# Pairing a minibinder with a strand edge of a universal stress protein

The exposed edge of a β-sheet poses a double chemical problem. Its backbone offers hydrogen bonds to almost any strand, so a specific partner must also fit the surrounding side chains, which here mixed hydrophobic patches with charges of both signs. The target was a nucleotide-binding universal stress protein of the UspA family, from Alphaproteobacteria, and the binder was a 93-residue miniprotein. All structures and binding outcomes described here were predicted computationally, and none was measured in an experiment.

Target sequence: MYHDILVALDLEDPSDVSHTLPAAIHQTQASGARLHAMTVLPSFGMSIVGQYFPPGYEKDLADKVMRQLKDSVRPHLPEGLDVHFAVGEGNVYEAVLTVARRTNADLIVIGAHRPELKDYLLGPNAARVVRHADTSVLVVRPDE

Starting binder sequence: SDGRRRYTYRYRYVSDDGKTKIDMRIDITVNNDPRRVKMVMRFFVRFQDADGNRFLFNYEFNIPLPPGQRRFTEADVRRAFRENFRYVLRNLQ

Co-folded model of the target and the binder:
Amino acid sequence: MYHDILVALDLEDPSDVSHTLPAAIHQTQASGARLHAMTVLPSFGMSIVGQYFPPGYEKDLADKVMRQLKDSVRPHLPEGLDVHFAVGEGNVYEAVLTVARRTNADLIVIGAHRPELKDYLLGPNAARVVRHADTSVLVVRPDE
Amino acid sequence: SDGRRRYTYRYRYVSDDGKTKIDMRIDITVNNDPRRVKMVMRFFVRFQDADGNRFLFNYEFNIPLPPGQRRFTEADVRRAFRENFRYVLRNLQ
């Protein structure tokens, strides 16, 4: 039985909402687990200035992405299922692994993702998560 | 009405070396309306790890009524806050 399940979603890839997310919800219900849903903001070479997140610009962008994540996930949640949300910044597979550790996830659910070439079995981020995760990983493939 | 109360707390932490940062707002809503008894705790976390990576975490905890009770007491609110605050902080440390 899993206790904490992390699903990582690319909000620009419809197959994550249509396939990856439902698979994670199914596993969550089967285990009676907590569900953690995440996405990643690409790094834009941002300066680490100051001791806190700057008010205004970065807060608005991160908050908008958090809103998009919630809006993508909440319509699919069964009634009464607790869900927690995370937004990481920077490298996709590293952010996924870090959030998995910070949420004590014992299952990571990700889409296969083939952003450049359809001949590959796994996109580079999925492959790296599978290789480096301390946990089980469920890789979800959309129907062709 | 006696049904609805809201609490807001803030927590900020910076490690001794200045590298790890936590900024957290906690919103607690308690509805003691007999037809819609509910307590929800929402944590809005901004976290920077020692490597400078930044994360947002939004937690939502639906707090069950203690067995045999029809409403949440102030003690119930304090207990739920302590338990979930510890859970969230342990994940960040």
């Amino acid at each position: 039985m899993y206790h904490d399940i992390l699903v990582a979603l690319d909000l620009e890839d419809p197959s994550d909402v249509s396939h990856t997310l439902p698979a994670a919800i199914h596993q969550t219900q089967a285990s009676g687990a907590r569900l953690h849903a995440m996405t990643v903001l690409p790094s834009f070479g941002m300066s680490i200035v100051g001791q806190y997140f700057p008010p205004g610009y970065e807060k608005d962008l991160a908050d908008k992405v958090m809103r998009q994540l919630k809006d993508s996930v909440r319509p699919h949640l069964p009634e009464g299922l607790d869900v927690h949300f995370a937004v990481g910044e920077g490298n996709v597979y590293e952010a996924v692994l870090t959030v998995a550790r910070r949420t004590n996830a014992d299952l990571i659910v990700i889409g296969a993702h083939r952003p450049e070439l359809k001949d590959y079995l796994l996109g580079p981020n999925a492959a790296r998560v599978v290789r480096h995760a301390d946990t089980s990983v469920l890789v979800v493939r959309p129907d062709e | 009405s006696d049904g609805r109360r809201r609490y807001t707390y803030r927590y900020r932490y910076v490690s001794d070396d200045g590298k790890t940062k936590i900024d957290m707002r906690i919103d607690i809503t308690v509805n003691n309306d007999p037809r819609r008894v509910k307590m929800v705790m929402r944590f809005f976390v901004r976290f920077q790890d020692a490597d400078g990576n930044r994360f947002l975490f939004n937690y939502e905890f639906n707090i069950p009524l203690p067995p045999g009770q029809r409403r949440f007491t102030e003690a119930d609110v304090r207990r739920a806050f302590r338990e979930n605050f510890r859970y969230v902080l342990r994940n960040l440390q």

In the starting model, the binder's fourth strand ran along the target's sheet, with binder Arg54, Leu56 and Asn58 making backbone hydrogen bonds to target Glu89, Val87 and Phe85, respectively. The binder's third strand and its helix both reached target Arg102. Each mutant was compared with the parent, meaning the best design up to that point, and its changes were carried forward only if it ranked better.

## The pairing strand and nearby loops

Glu60Asn, in the binder's fourth strand, was predicted to be tolerated, and the parent stayed in place. Asparagine gave up the salt bridge to target Arg74 but kept the backbone hydrogen bond to target His84. Either the salt bridge was worth little, or new contacts elsewhere, such as a hydrogen bond from binder Tyr87 to target Asp4, made up for it.

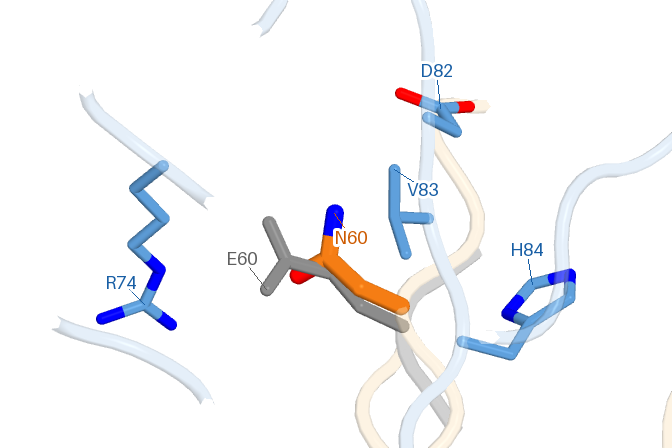
Binder Glu60Asn is shown with target Arg74, Asp82, Val83 and His84, the old side chain in gray, the new one in orange and the target residues in blue. These views use one predicted model apiece and draw its polar contacts as dashes; only those that persist from model to model count as bonds in the text.

With Gly52Pro, at the start of the same strand, computed binding went down sharply. The glycine had made no lasting contact with the target, yet the mutant could not be placed reliably at all. Proline restricts the backbone and lacks an amide hydrogen, so it may have distorted the entry into the pairing strand.

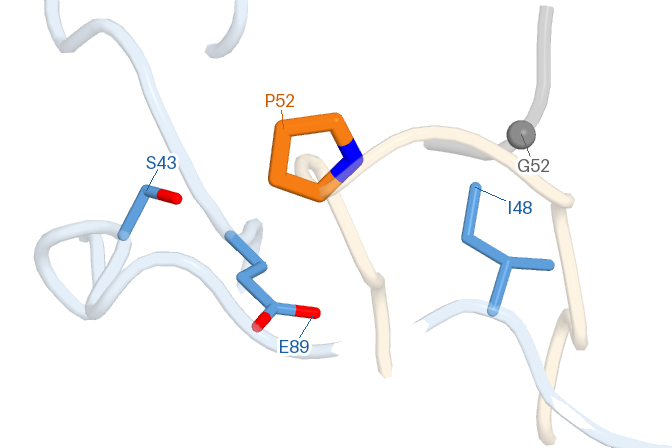
Binder Gly52Pro is laid onto the parent's pose, near target Ser43, Ile48 and Glu89.

Ala50Pro in a loop, together with Asn58Glu in the pairing strand, ranked better and became the parent. Glu58 preserved the asparagine's backbone pairing and its packing against target Met66 and Lys70, and added a salt bridge to that lysine. Pro50 only grazed target Arg102, where alanine had made no steady contact. The charge pair was a plausible source of the gain, although a stiffer loop could also have contributed.

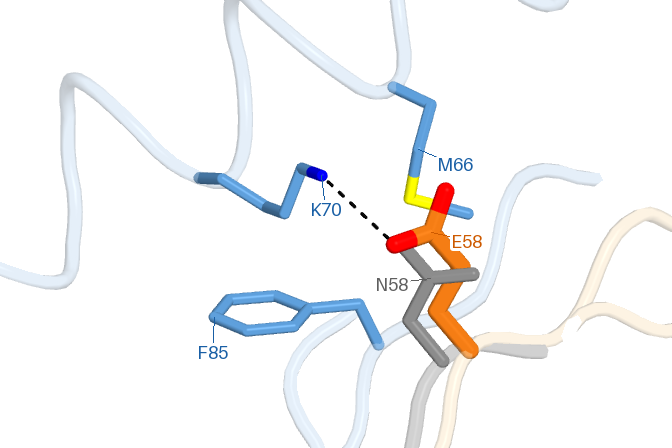
Binder Asn58Glu is shown with target Met66, Lys70 and Phe85.

When Leu56Val in the strand was combined with Asn91Gln in the helix, the modelled interface deteriorated greatly. Leucine had reached both Ala62 and Met66 on a target helix, whereas the shorter valine reached only Met66. Gln91 still lay against target Arg102 and Thr103 and gained a backbone hydrogen bond to the arginine. Poorer hydrophobic filling seemed the likelier cause, but the changes were not separated.

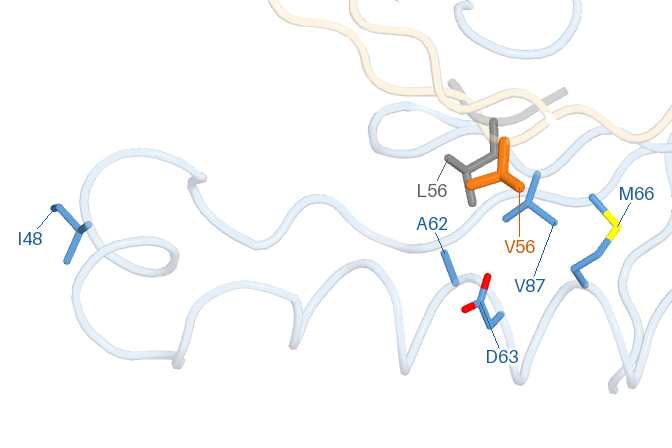
Binder Leu56Val is shown with target Ala62, Asp63, Met66 and Val87.

The strand changes Phe57Leu and Phe61Val together ranked far worse. Leu57 still touched target Ala86, but Val61 lost the contact that the phenyl ring had made with target His84. The binder shifted, breaking the salt bridge from its Glu60 to target Arg74 and the hydrogen bond from its Asn62 to target Asp82. One or both of the smaller side chains apparently seated the strand less well.

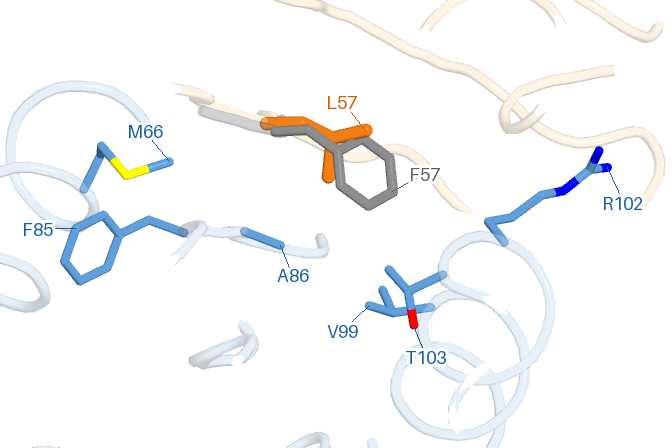
Binder Phe57Leu is shown with target Ala86, Val99, Arg102 and Thr103.

Phe61Arg alone was predicted to be severely damaging. The arginine left target His84 for a salt bridge with target Asp82, and binder Tyr87 came away from target Arg34. The new charge pair evidently could not replace the phenyl ring, which may have helped to organize this end of the binder.

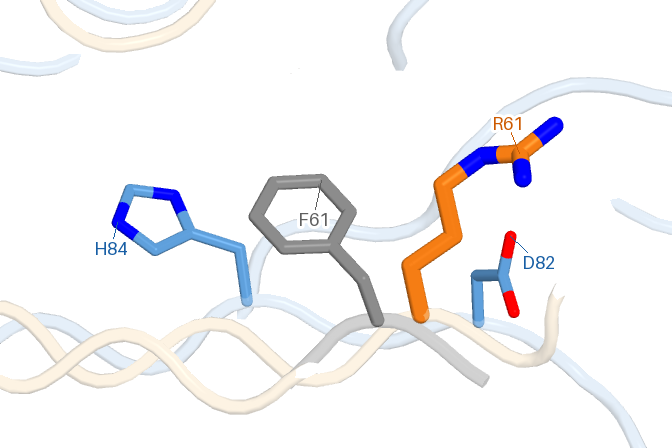
Binder Phe61Arg is shown with target Asp82 and His84.

With Thr20Ile in a loop and Glu58His in the strand, computed binding went up, and this mutant became the parent. Histidine replaced the salt bridge to target Lys70 with a hydrogen bond, while keeping the packing and backbone pairing. Ile20 brushed target Arg102, whereas threonine had had no stable target contact. These modest differences did not clearly explain the gain or show which change produced it.

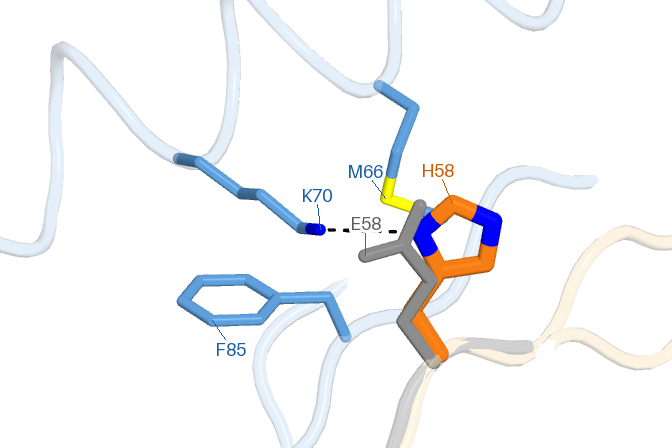
Binder Glu58His is shown with target Met66, Lys70 and Phe85.

## The rim around target Glu89 and Arg102

A mutant carrying Asn53Arg in the strand and Leu92Gln in the helix ranked worse. Asn53 had scarcely met target Glu89; the arginine formed a salt bridge with target Glu94 but also approached the positive charge of target Arg101. Gln92 lost the leucine's packing and backbone hydrogen bond with target Arg102. Charge repulsion or the more polar residue in the helix may have outweighed the gains, which included a salt bridge from binder Arg90 to target Asp4.

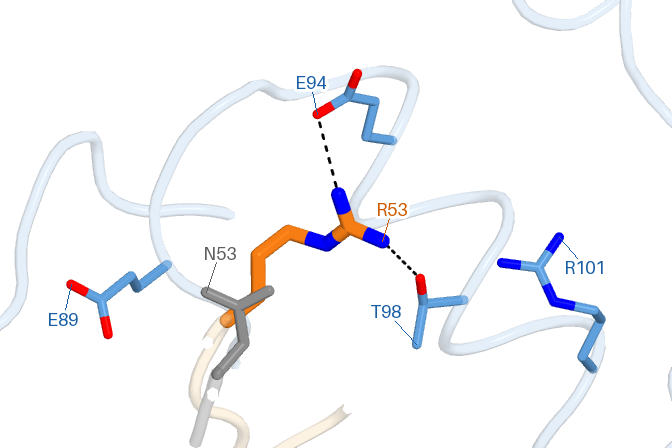
Binder Asn53Arg is shown with target Glu89, Glu94, Thr98 and Arg101.

Phe47Gln in the third strand, paired with Asn62Ser in the fourth, was predicted to be damaging. Glutamine hydrogen-bonded to target Arg102 where the ring had packed against it, and binder Leu92 lost its backbone bond to that arginine. Position 62 stayed in marginal contact with target Asp82. An aromatic face may suit the flat guanidinium group of arginine better than an amide does, though the serine could have shared the blame.

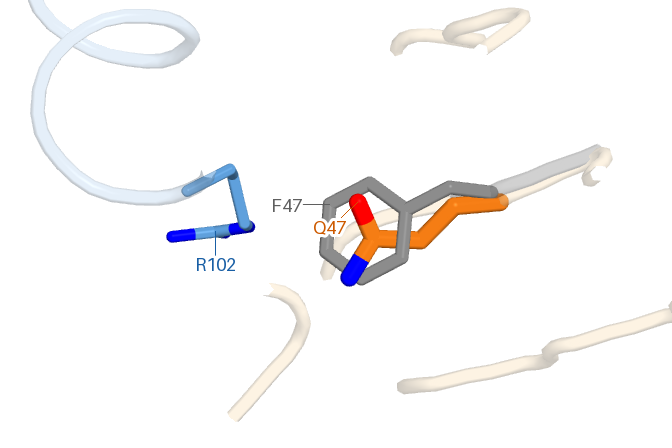
Binder Phe47Gln is shown with target Arg102.

After the loop change Ile20Tyr, the modelled interface deteriorated. The light contact with target Arg102 disappeared, and binder Asn91 stopped packing against that arginine, although binder Gln93 gained a backbone hydrogen bond to it. The bulky ring may have disturbed the way the end of the helix met the target.

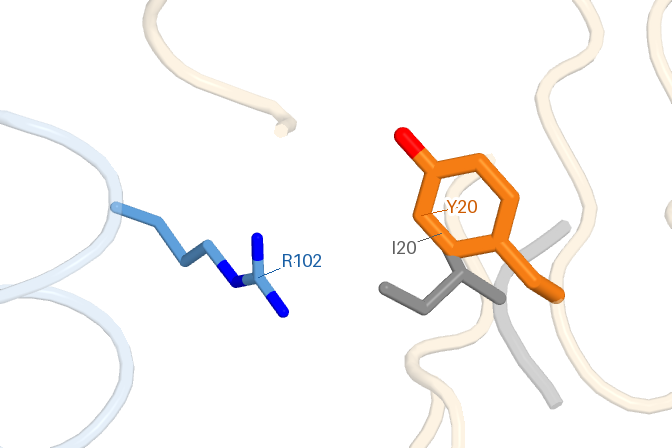
Binder Ile20Tyr is shown with target Arg102.

Leu92Met, in the helix, left computed binding about level and was not retained. Methionine only skimmed target Arg102, without the leucine's packing or backbone hydrogen bond. Those contacts therefore seemed dispensable, and their loss alone was unlikely to explain the earlier result for Asn53Arg with Leu92Gln.

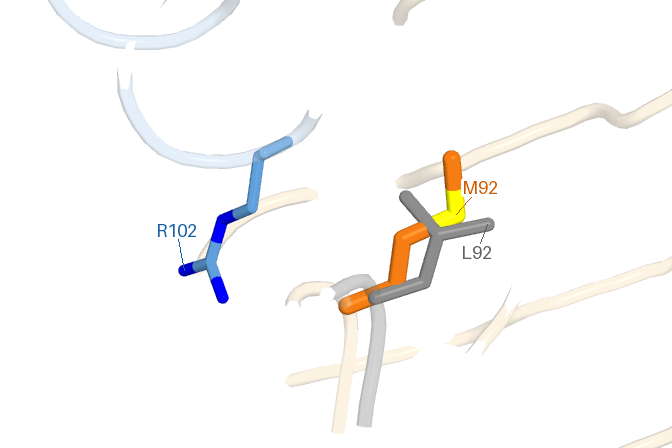
Binder Leu92Met is shown with target Arg102.

Arg54Ile, in the pairing strand, ranked about the same, so the parent was kept. Isoleucine could not form the salt bridge to target Glu89, but it maintained the backbone bonds and packing with that residue. The main chain appeared to matter more here than the charge.

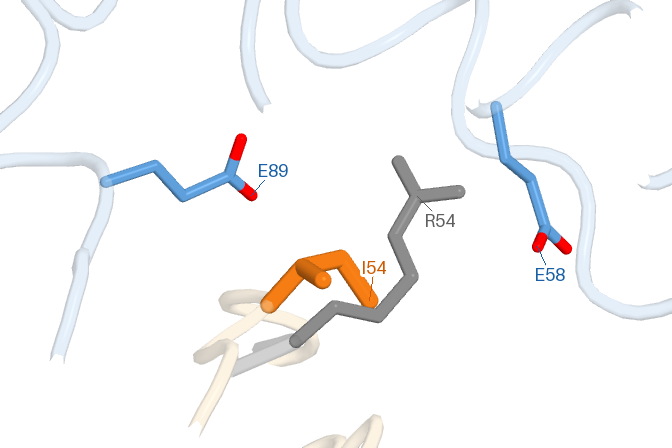
Binder Arg54Ile is shown with target Glu58 and Glu89.

With Ile20Phe in the loop, computed binding went down. Phenylalanine still brushed target Arg102, but, as with tyrosine, the arginine lost its packing with binder Asn91 and gained a backbone bond from binder Gln93. The shared pattern suggested that the difficulty lay in aromatic bulk, with or without a hydroxyl group.

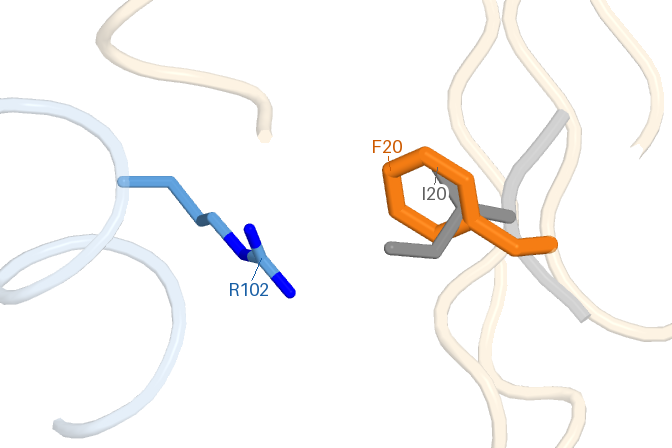
Binder Ile20Phe is shown with target Arg102.

## The centre of the strand and the neighbouring helix

Leu56Val combined with Tyr59Ala, both in the pairing strand, was predicted to be highly damaging. In the parent, Leu56 had rested against target Ala62 and Met66, and Tyr59 against target His84. The mutant had no dependable bound arrangement. Trimming side chains on both faces of the strand probably removed too much support for the backbone pairing.

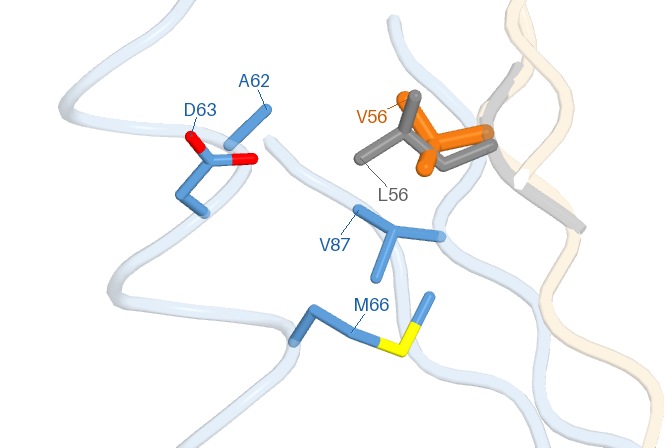
Binder Leu56Val is shown with target Ala62, Asp63, Met66 and Val87.

With Phe57Glu, in the middle of the strand, the modelled interface improved, giving a new parent. The ring had packed against target Ala86, Val99 and Thr103. Glutamate kept the Ala86 contact, hydrogen-bonded to target His84 and formed a salt bridge with target Arg102. Nearby, binder Tyr59 gained a hydrogen bond to target His84, binder Phe61 left that histidine, and binder Glu60 paired with the backbone of target Val83. A position that looked hydrophobic thus had polar partners within reach, and a carboxylate apparently served them better.

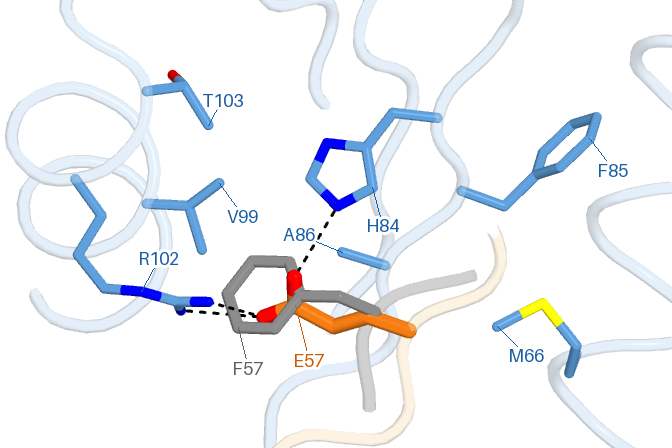
Binder Phe57Glu is shown with target His84, Ala86, Val99, Arg102 and Thr103.

Phe47Glu and Tyr59Leu, on adjacent strands, together ranked far worse. Glu47 exchanged ring packing for a salt bridge with target Arg102, while Leu59 touched target His84 but could not hydrogen-bond to it. Since binder Glu57 already paired with the arginine, another carboxylate may have offered little in return for the lost aromatic rings. Neither change was tested alone.

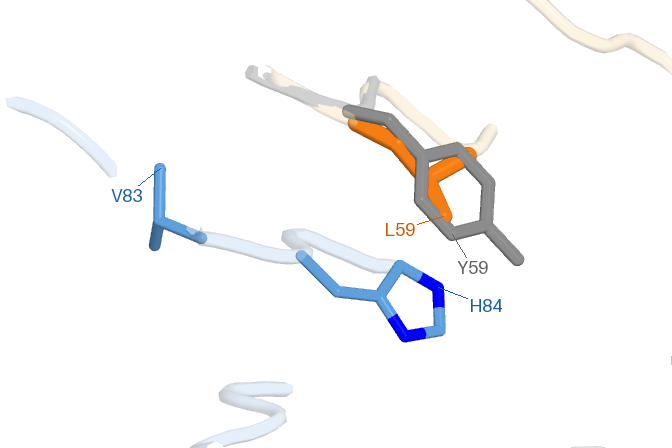
Binder Tyr59Leu is shown with target Val83 and His84.

His58Glu in the strand, with Asn91Gln in the helix, was predicted to be tolerated but did not displace the parent. Glu58 restored the salt bridge to target Lys70, and Gln91 kept the backbone bond to target Arg102 while losing contact with target Thr103. Unless the changes offset each other, histidine and glutamate were comparable at position 58. By the same reasoning, Leu56Val became the stronger suspect in its earlier pairing with Asn91Gln.

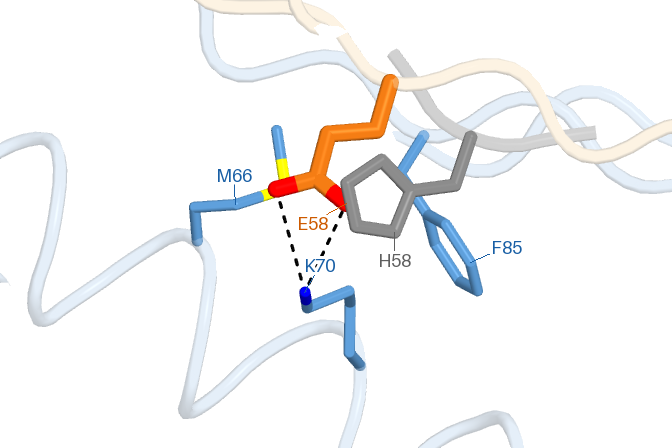
Binder His58Glu is shown with target Met66, Lys70 and Phe85.

Leu92Phe, in the helix, left computed binding essentially unchanged, and the parent stood. The ring packed against target Arg102, which leucine had only grazed in this parent. As with methionine, the extent of contact at this position seemed to matter little.

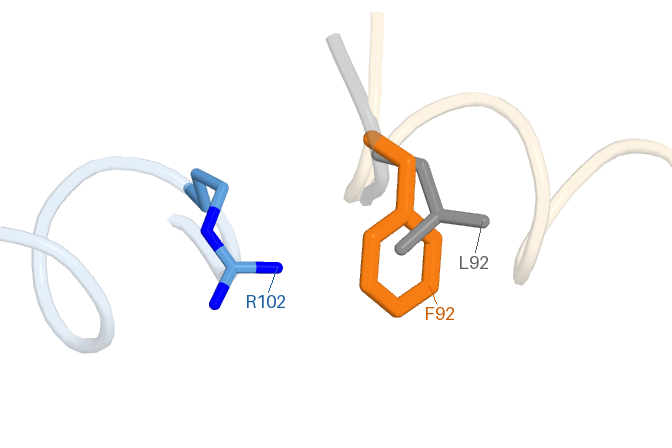
Binder Leu92Phe is shown with target Arg102.

## The interface as a whole

The best design carried Thr20Ile, Ala50Pro, Phe57Glu and Asn58His relative to the start. It ranked far better than the starting binder, and its interface was predicted with confidence.

Final binder sequence: SDGRRRYTYRYRYVSDDGKIKIDMRIDITVNNDPRRVKMVMRFFVRFQDPDGNRFLEHYEFNIPLPPGQRRFTEADVRRAFRENFRYVLRNLQ

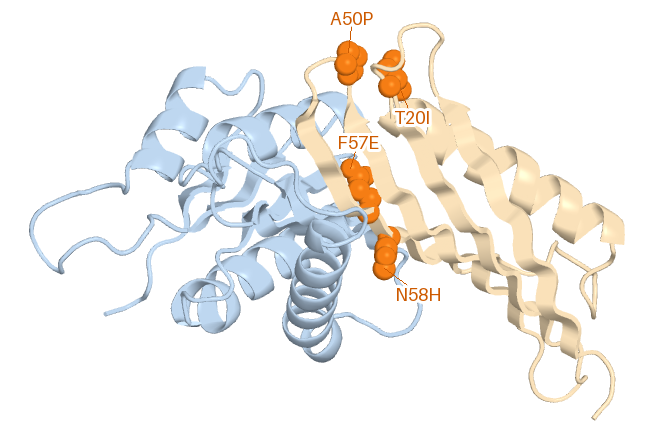
The whole final complex is shown with the target in pale blue, the binder in pale orange and the side chains that differ from the start as orange spheres.

The predictions favored a binder strand paired with the target backbone from Val83 to Glu89 and supported on both faces. Binder Phe55, which was never varied, covered target Gly88, Thr98 and Val99, while leucine at binder position 56 had the reach to meet target Ala62 as well as Met66. Polar side chains suited the next positions: glutamate at 57, between target His84 and Arg102, and histidine or glutamate at 58, beside target Lys70. Of the retained changes, only Phe57Glu was predicted to be advantageous in a mutant with no other change.

The models also favored keeping aromatic residues at binder positions 47, 59 and 61, although the evidence for 47 and 59 came only from paired changes. Positions 54, 60 and 92 were more permissive, accepting isoleucine, asparagine and other large hydrophobic residues, respectively. The predictions argued against proline at 52, aromatic rings at 20, arginine at 61 and, less directly, valine at 56. An added salt bridge was no guarantee of better computed binding, and its value seemed to depend on the neighbouring charges and on the packing given up to make it.